User: The target is human cadherin-related family member 2, cadherin domain: QNTAFSTSINETLPVGSVVFSVLAVDKDMGSAGMVVYSIEKVIPSTGDSEHLFRILANGSIVLNGSLSYNNKSAFYQLELKACDLGGMYHNTFTIQCSLPVFLSISVVDQPDLDPQF

The starting antibody Fv is: VH: QVQLQQSGPRLVRPSQTLSLTCAISGDSISNTNVIWSWIRQSPSRGLEWLGRTYYRSSWYNDYAVSVKSRITVNPDTSRNQFTLQLNSVTPEDTALYYCARLGYVEEEEGQPAFDYWGQGTLVTVSS VL: QSALTQPASVSGSPGQSITISCTGTSSEVILGEGGNWYQQHPDKAPKVLLYEVSRRPSGVSSRFSGSKSGNTASLTISGLQAEDQADYHCSSLALNEGFVFGGGTKLTVL

Predicted complex (target, then binder):
Amino acid sequence: QNTAFSTSINETLPVGSVVFSVLAVDKDMGSAGMVVYSIEKVIPSTGDSEHLFRILANGSIVLNGSLSYNNKSAFYQLELKACDLGGMYHNTFTIQCSLPVFLSISVVDQPDLDPQF
Amino acid sequence: QVQLQQSGPRLVRPSQTLSLTCAISGDSISNTNVIWSWIRQSPSRGLEWLGRTYYRSSWYNDYAVSVKSRITVNPDTSRNQFTLQLNSVTPEDTALYYCARLGYVEEEEGQPAFDYWGQGTLVTVSS
Amino acid sequence: QSALTQPASVSGSPGQSITISCTGTSSEVILGEGGNWYQQHPDKAPKVLLYEVSRRPSGVSSRFSGSKSGNTASLTISGLQAEDQADYHCSSLALNEGFVFGGGTKLTVL
Repeated sequence: QNTAFSTSINETLPVGSVVFSVLAVDKDMGSAGMVVYSIEKVIPSTGDSEHLFRILANGSIVLNGSLSYNNKSAFYQLELKACDLGGMYHNTFTIQCSLPVFLSISVVDQPDLDPQF
Repeated sequence: QVQLQQSGPRLVRPSQTLSLTCAISGDSISNTNVIWSWIRQSPSRGLEWLGRTYYRSSWYNDYAVSVKSRITVNPDTSRNQFTLQLNSVTPEDTALYYCARLGYVEEEEGQPAFDYWGQGTLVTVSS
Repeated sequence: QSALTQPASVSGSPGQSITISCTGTSSEVILGEGGNWYQQHPDKAPKVLLYEVSRRPSGVSSRFSGSKSGNTASLTISGLQAEDQADYHCSSLALNEGFVFGGGTKLTVL
């Protein structure tokens, strides 16, 4: 299944910048039409890793803290999930959730010394 | 500023219908980005979601399994309010009843939460 | 039997830190970014204290913080103050029950 994505970001990426966007497309959402996105897990789970990324209500993943290739991590993996806020399904109130989606994020060292050839 | 104002009787006899009203100011009951809910609170059960109404091209209602055979939640667009009716009440329905809005916190960025609540109505079911 | 379990009460002295736990009692409870905390002072309606597990709405002190690990969310209050004395409720979604709340935790500031 195509449940895994990857991207690269520079360690100097400003806080608040969009890292990646996930959209719940072609999903049968409940009649409420609202979706809760979540980051279920961040690897590595050291320090403030769980607070480095935030997923917004529209599915955008933004940087919520500073990155450091050498002093934090050069790599992160996020486990993402989306759940609707429900509706009637077969005359029963039901919440529906996606299968887990994994996003791998590589942090690129900023070559700010001698950028020449 | 969104405000929810509750009204309704505070004493109901067993087997009768509990009826409460939640009037909305600062928002529209037809707001397509929110959900209007009833939640009750008792010492034995804590906070308990009961049901909701919302507009998404048409009106929808969803009810908690525990009360779905007895509950009706109705929107009233002309008065910008919604109501709770709970039929065939027993003393176990004695609780503090709240209406609440489920919306996106900090508009468009935050995930949903019950961001506005009415003042609460303590309803006693007793003969 | 709430699908979310909280301690019934906790206490602390001014200036201390305390933590209130909220644990899903079944695999059907969803504690992801839909996990919220509500603060309820006596005779008042609940208000949003934290949403998305750990985010504070405008006007909520940075003394309140949240986290989760596995099927448990935690609310931590640092620098405890008298006005923090209140009931604290966690909430989340449960697949076949809709919105669920924990049983609530009464915080007493000594």

All structures and binding effects here are predictions, and none of these antibodies has been made or assayed.

Numbering each chain sequentially, what do heavy-chain E109S and light-chain L95I do?

Model: The variant ranks lower. Heavy-chain S109 keeps a backbone hydrogen bond to target A57 but loses glutamate's salt bridge to target R54 and its packing on L56. Light-chain I95 retains a backbone bond to target I95 without leucine's packing. Either loss could matter.

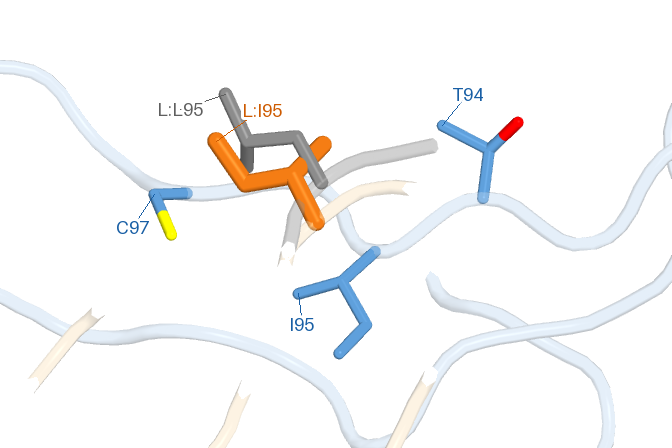
Light-chain L95I beside target T94, I95 and C97, with the old side chain gray, the new orange and the target blue. In every panel, a dashed line is a polar contact in that particular model; some don't hold up in repeat predictions, and the text doesn't count them.

User: What about light-chain R55F and G98R?

Model: A large loss is predicted. Light-chain R55 lies against target R54 despite their like charges, while light-chain G98 grazes target F93 and I95. Arginine may not fit where glycine sits, but the variant cannot be placed reliably enough to tell.

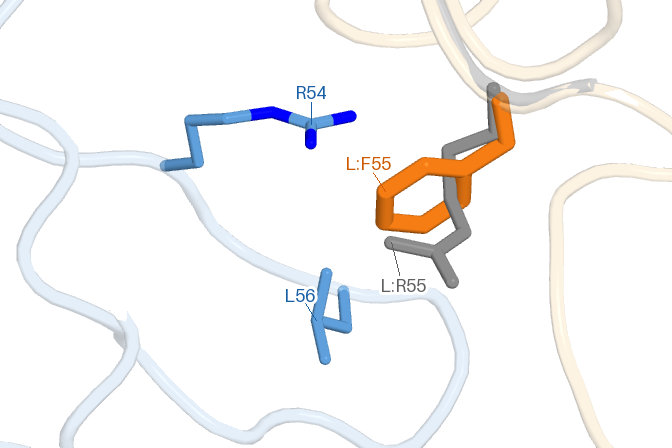
Light-chain R55F near target R54 and L56, with the old binder overlaid on the new pose.

User: And heavy-chain E109S with light-chain R55E?

Model: The modelled interaction gets much weaker. Glutamate on the light chain might seem to suit target R54, but the heavy-chain mutation removes an existing salt bridge to that arginine. No dependable binding geometry emerges to separate their effects.

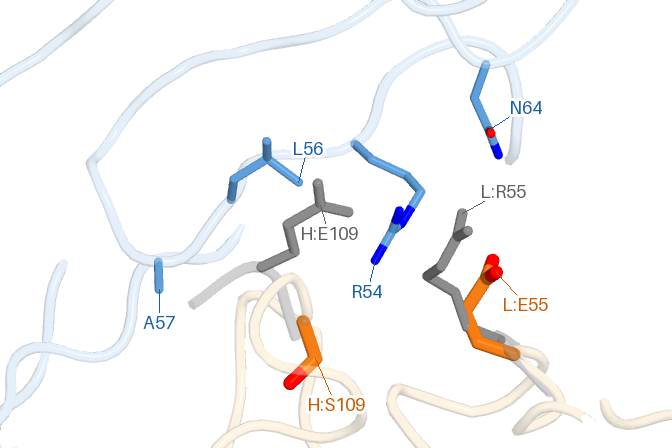
Heavy-chain E109S and light-chain R55E with target R54, L56, A57 and N64.

User: How do heavy-chain Y54H and light-chain F99V fare?

Model: They rank far lower. In the parent sequence, heavy-chain Y54 hydrogen-bonds to target S31 and rests on S31 and A32, while light-chain F99 covers target L85. Shrinking both aromatics may loosen the fit, though the new contacts are uncertain.

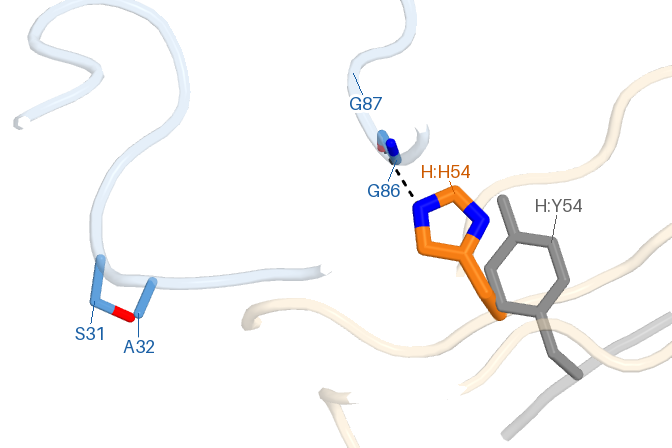
Heavy-chain Y54H with target S31, A32, G86 and G87.

User: What happens with light-chain G32P and E33P?

Model: There is a slight predicted gain, and this becomes the parent sequence. Light-chain G32 only skims target S38 and E40, whereas proline packs against V36, S38 and C83. Light-chain P33 trades glutamate's contacts with target Y37, S38, I39 and I55 for V36 and L85. The rigid, nonpolar rings plausibly suit this largely hydrophobic patch, although heavy-chain Q111 and P112 give up some contacts.

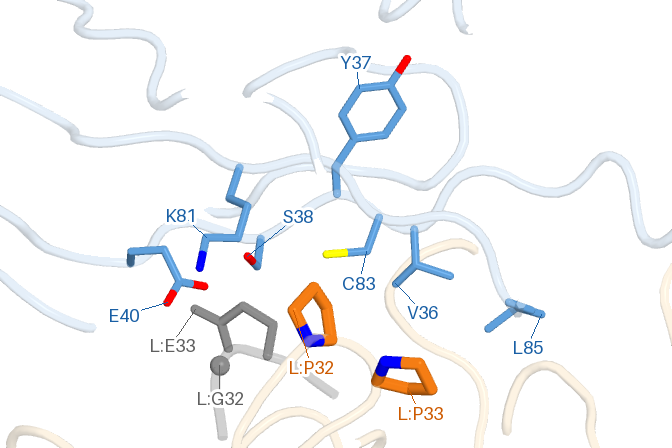
Light-chain G32P and E33P near target V36, S38, C83 and L85, with the old binder overlaid on the new pose.

User: What about heavy-chain R52Y and Y104I?

Model: The pair is expected to reduce affinity sharply. Heavy-chain R52 hydrogen-bonds to the target backbone at L85 and G86 and leans on F93, an arrangement tyrosine probably cannot reproduce. Heavy-chain Y104 covers target M34 and A57. The variant has no trustworthy pose, and neither mutation can be blamed alone.

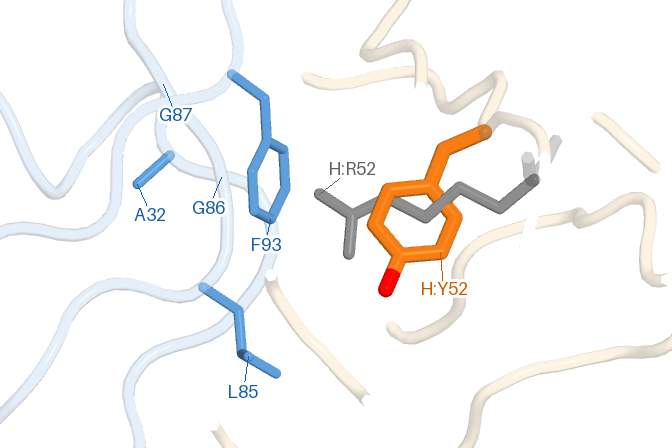
Heavy-chain R52Y with target L85, G86 and F93.

User: And heavy-chain E108D with light-chain P32G?

Model: The ranking hardly moves, so the parent sequence stays. Heavy-chain D108 loses glutamate's salt bridge to target R54, but heavy-chain E106 forms one, perhaps compensating. Light-chain G32 surrenders proline's packing on target V36, S38 and C83, while heavy-chain P112 regains target L85.

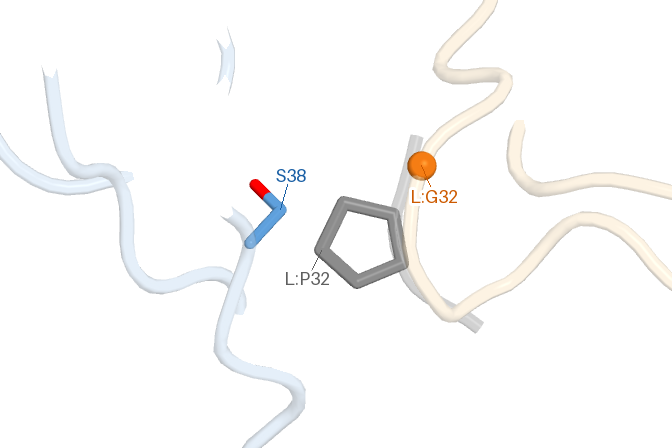
Light-chain P32G beside target S38, with the old binder overlaid on the new pose.

User: What do heavy-chain E109G and light-chain R55F do?

Model: Predicted affinity is about unchanged, and neither is kept. Heavy-chain E109 now holds target A57 through its backbone alone, which glycine also manages. Light-chain F55 lies against target R54 without the charge repulsion. Its tolerance here hints that light-chain G98R contributes to the earlier loss, though the parent sequence differs.

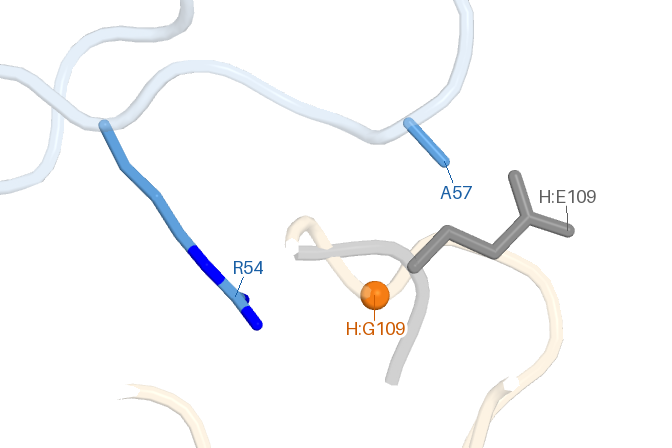
Heavy-chain E109G with target R54 and A57.

User: How do heavy-chain E109S and light-chain L95I fare on this parent sequence?

Model: They probably rank lower. Heavy-chain S109 loses the backbone bond to target A57. Light-chain I95 exchanges leucine's packing on target I95 for hydrogen bonds from its backbone to target T94 and I95. Heavy-chain P112 also leaves target V36, as it does with this pair earlier, so lost packing may outweigh the new bonds.

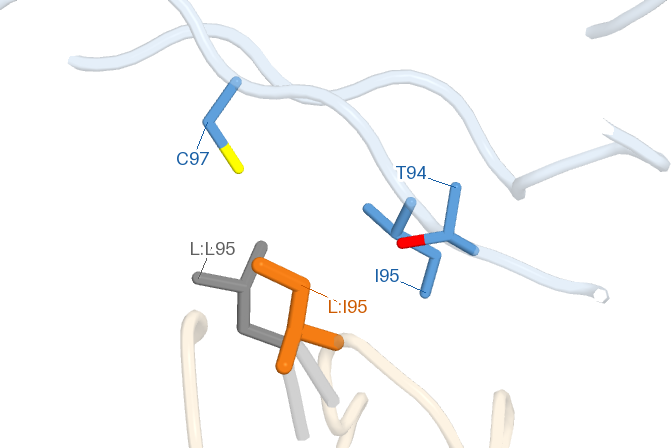
Light-chain L95I with target T94, I95 and C97.

User: What about heavy-chain E108D with light-chain N96K?

Model: This variant is expected to enhance affinity and becomes the parent sequence. Here heavy-chain D108 preserves the salt bridge to target R54. Light-chain K96 brushes target F93, where asparagine has no steady contact, and light-chain L31 gains packing on target C83. These small shifts do not clearly explain the gain or show which mutation supplies it.

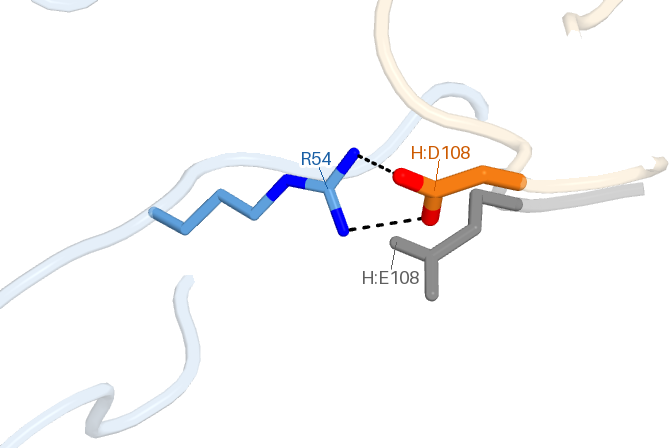
Heavy-chain E108D beside target R54.

User: And light-chain L31F with F99W?

Model: The modelled interaction is about as strong, so neither carries forward. Light-chain F31 rests on target V36 instead of leucine's partner, C83. Light-chain W99, like phenylalanine in the parent sequence, scarcely reaches target L85. The extra bulk seems to add little.

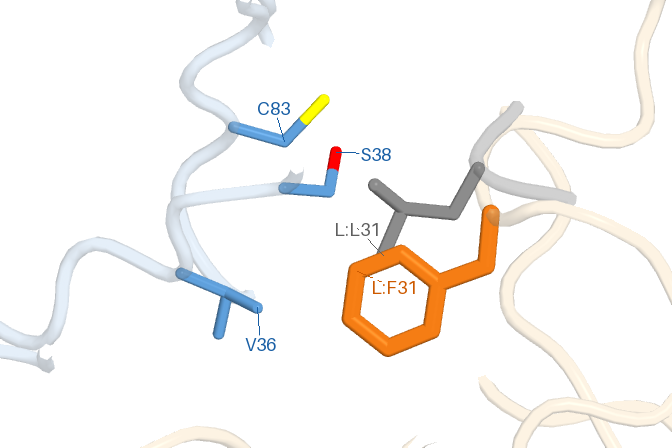
Light-chain L31F with target V36, S38 and C83.

User: What happens with light-chain P32S and L95R?

Model: They rank about level with the parent sequence, which stays. Light-chain S32 replaces packing on target S38 with hydrogen bonds to S38, E40 and K81. Light-chain R95 keeps the backbone bond to target I95 but loses leucine's packing. Polar gains may offset nonpolar losses.

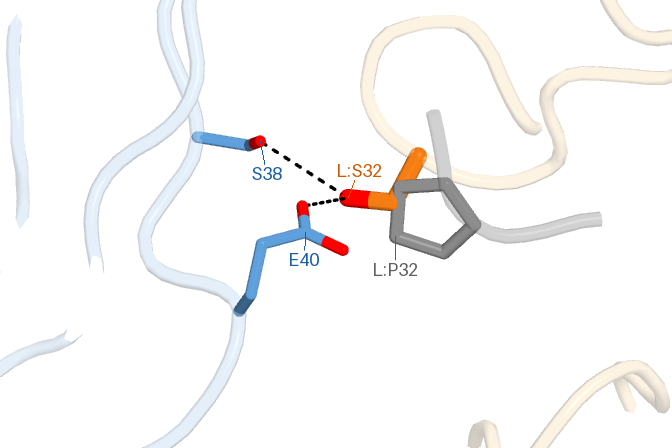
Light-chain P32S with target S38 and E40.

User: How about heavy-chain I35L and Y54S?

Model: The modelled interaction gets slightly stronger, making this the parent sequence. Heavy-chain L35 keeps isoleucine's contact with target M34 and also reaches L85. Heavy-chain S54 gives up tyrosine's hydrogen bond and packing at target S31 and A32, while heavy-chain R56 gains target G33. Broader hydrophobic contact may pay for the missing ring.

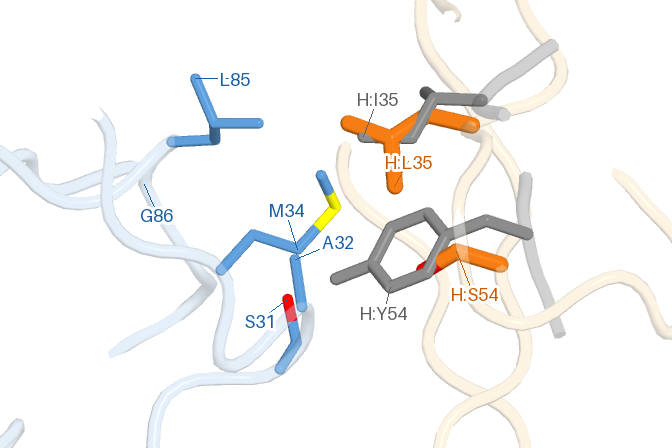
Heavy-chain I35L and Y54S with target S31, A32, M34 and L85.

User: And heavy-chain Q111E with light-chain L31R?

Model: Little change is predicted, and neither is adopted. Heavy-chain E111 loses glutamine's bond to the target Y37 backbone and most contact with V36. Light-chain R31 swaps packing on target C83 and C97 for a salt bridge to E40, but nearby target K81 may repel it.

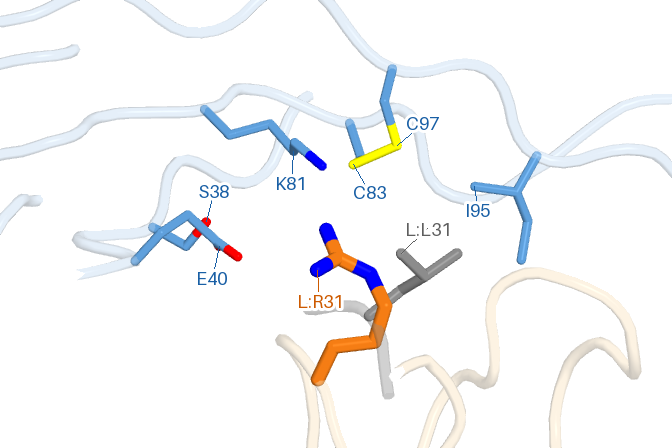
Light-chain L31R with target E40, K81, C83 and C97.

User: Which design ranks highest, and what does this target want?

Model: The best carries heavy-chain I35L, Y54S and E108D with light-chain G32P, E33P and N96K, for a large predicted gain over the start: VH: QVQLQQSGPRLVRPSQTLSLTCAISGDSISNTNVLWSWIRQSPSRGLEWLGRTSYRSSWYNDYAVSVKSRITVNPDTSRNQFTLQLNSVTPEDTALYYCARLGYVEEDEGQPAFDYWGQGTLVTVSS VL: QSALTQPASVSGSPGQSITISCTGTSSEVILPPGGNWYQQHPDKAPKVLLYEVSRRPSGVSSRFSGSKSGNTASLTISGLQAEDQADYHCSSLALKEGFVFGGGTKLTVL

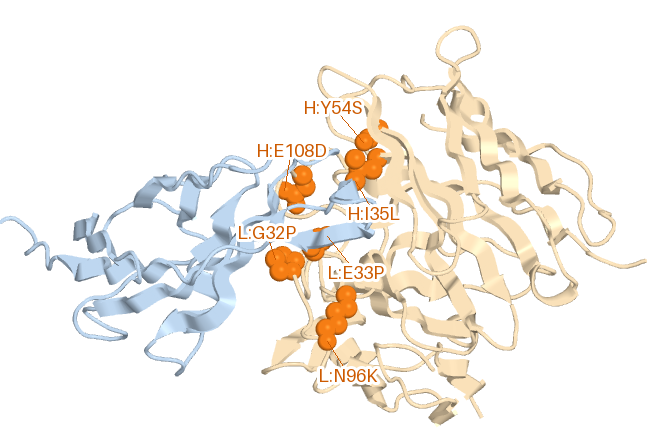
The final complex, with the target pale blue, the binder pale orange and mutated side chains as orange spheres.

The predictions favor nonpolar cover for target M34, V36, C83, L85 and I95, supplied by heavy-chain L35, Y104 and P112 and light-chain L31, P32, P33, L93 and L95. Around that patch, they favor hydrogen-bond donors to the target backbone at heavy-chain R52, R56 and Q111, and acidic partners for target R54, such as heavy-chain D108 and light-chain E52.

Extra bulk or charge at light-chain position 31 brings no predicted benefit in the pairs tried. The combinations to avoid are heavy-chain R52Y with Y104I, light-chain R55F with G98R, heavy-chain Y54H with light-chain F99V, and heavy-chain E109S with either light-chain L95I or R55E. Because the mutations come in pairs, their individual contributions remain inferences.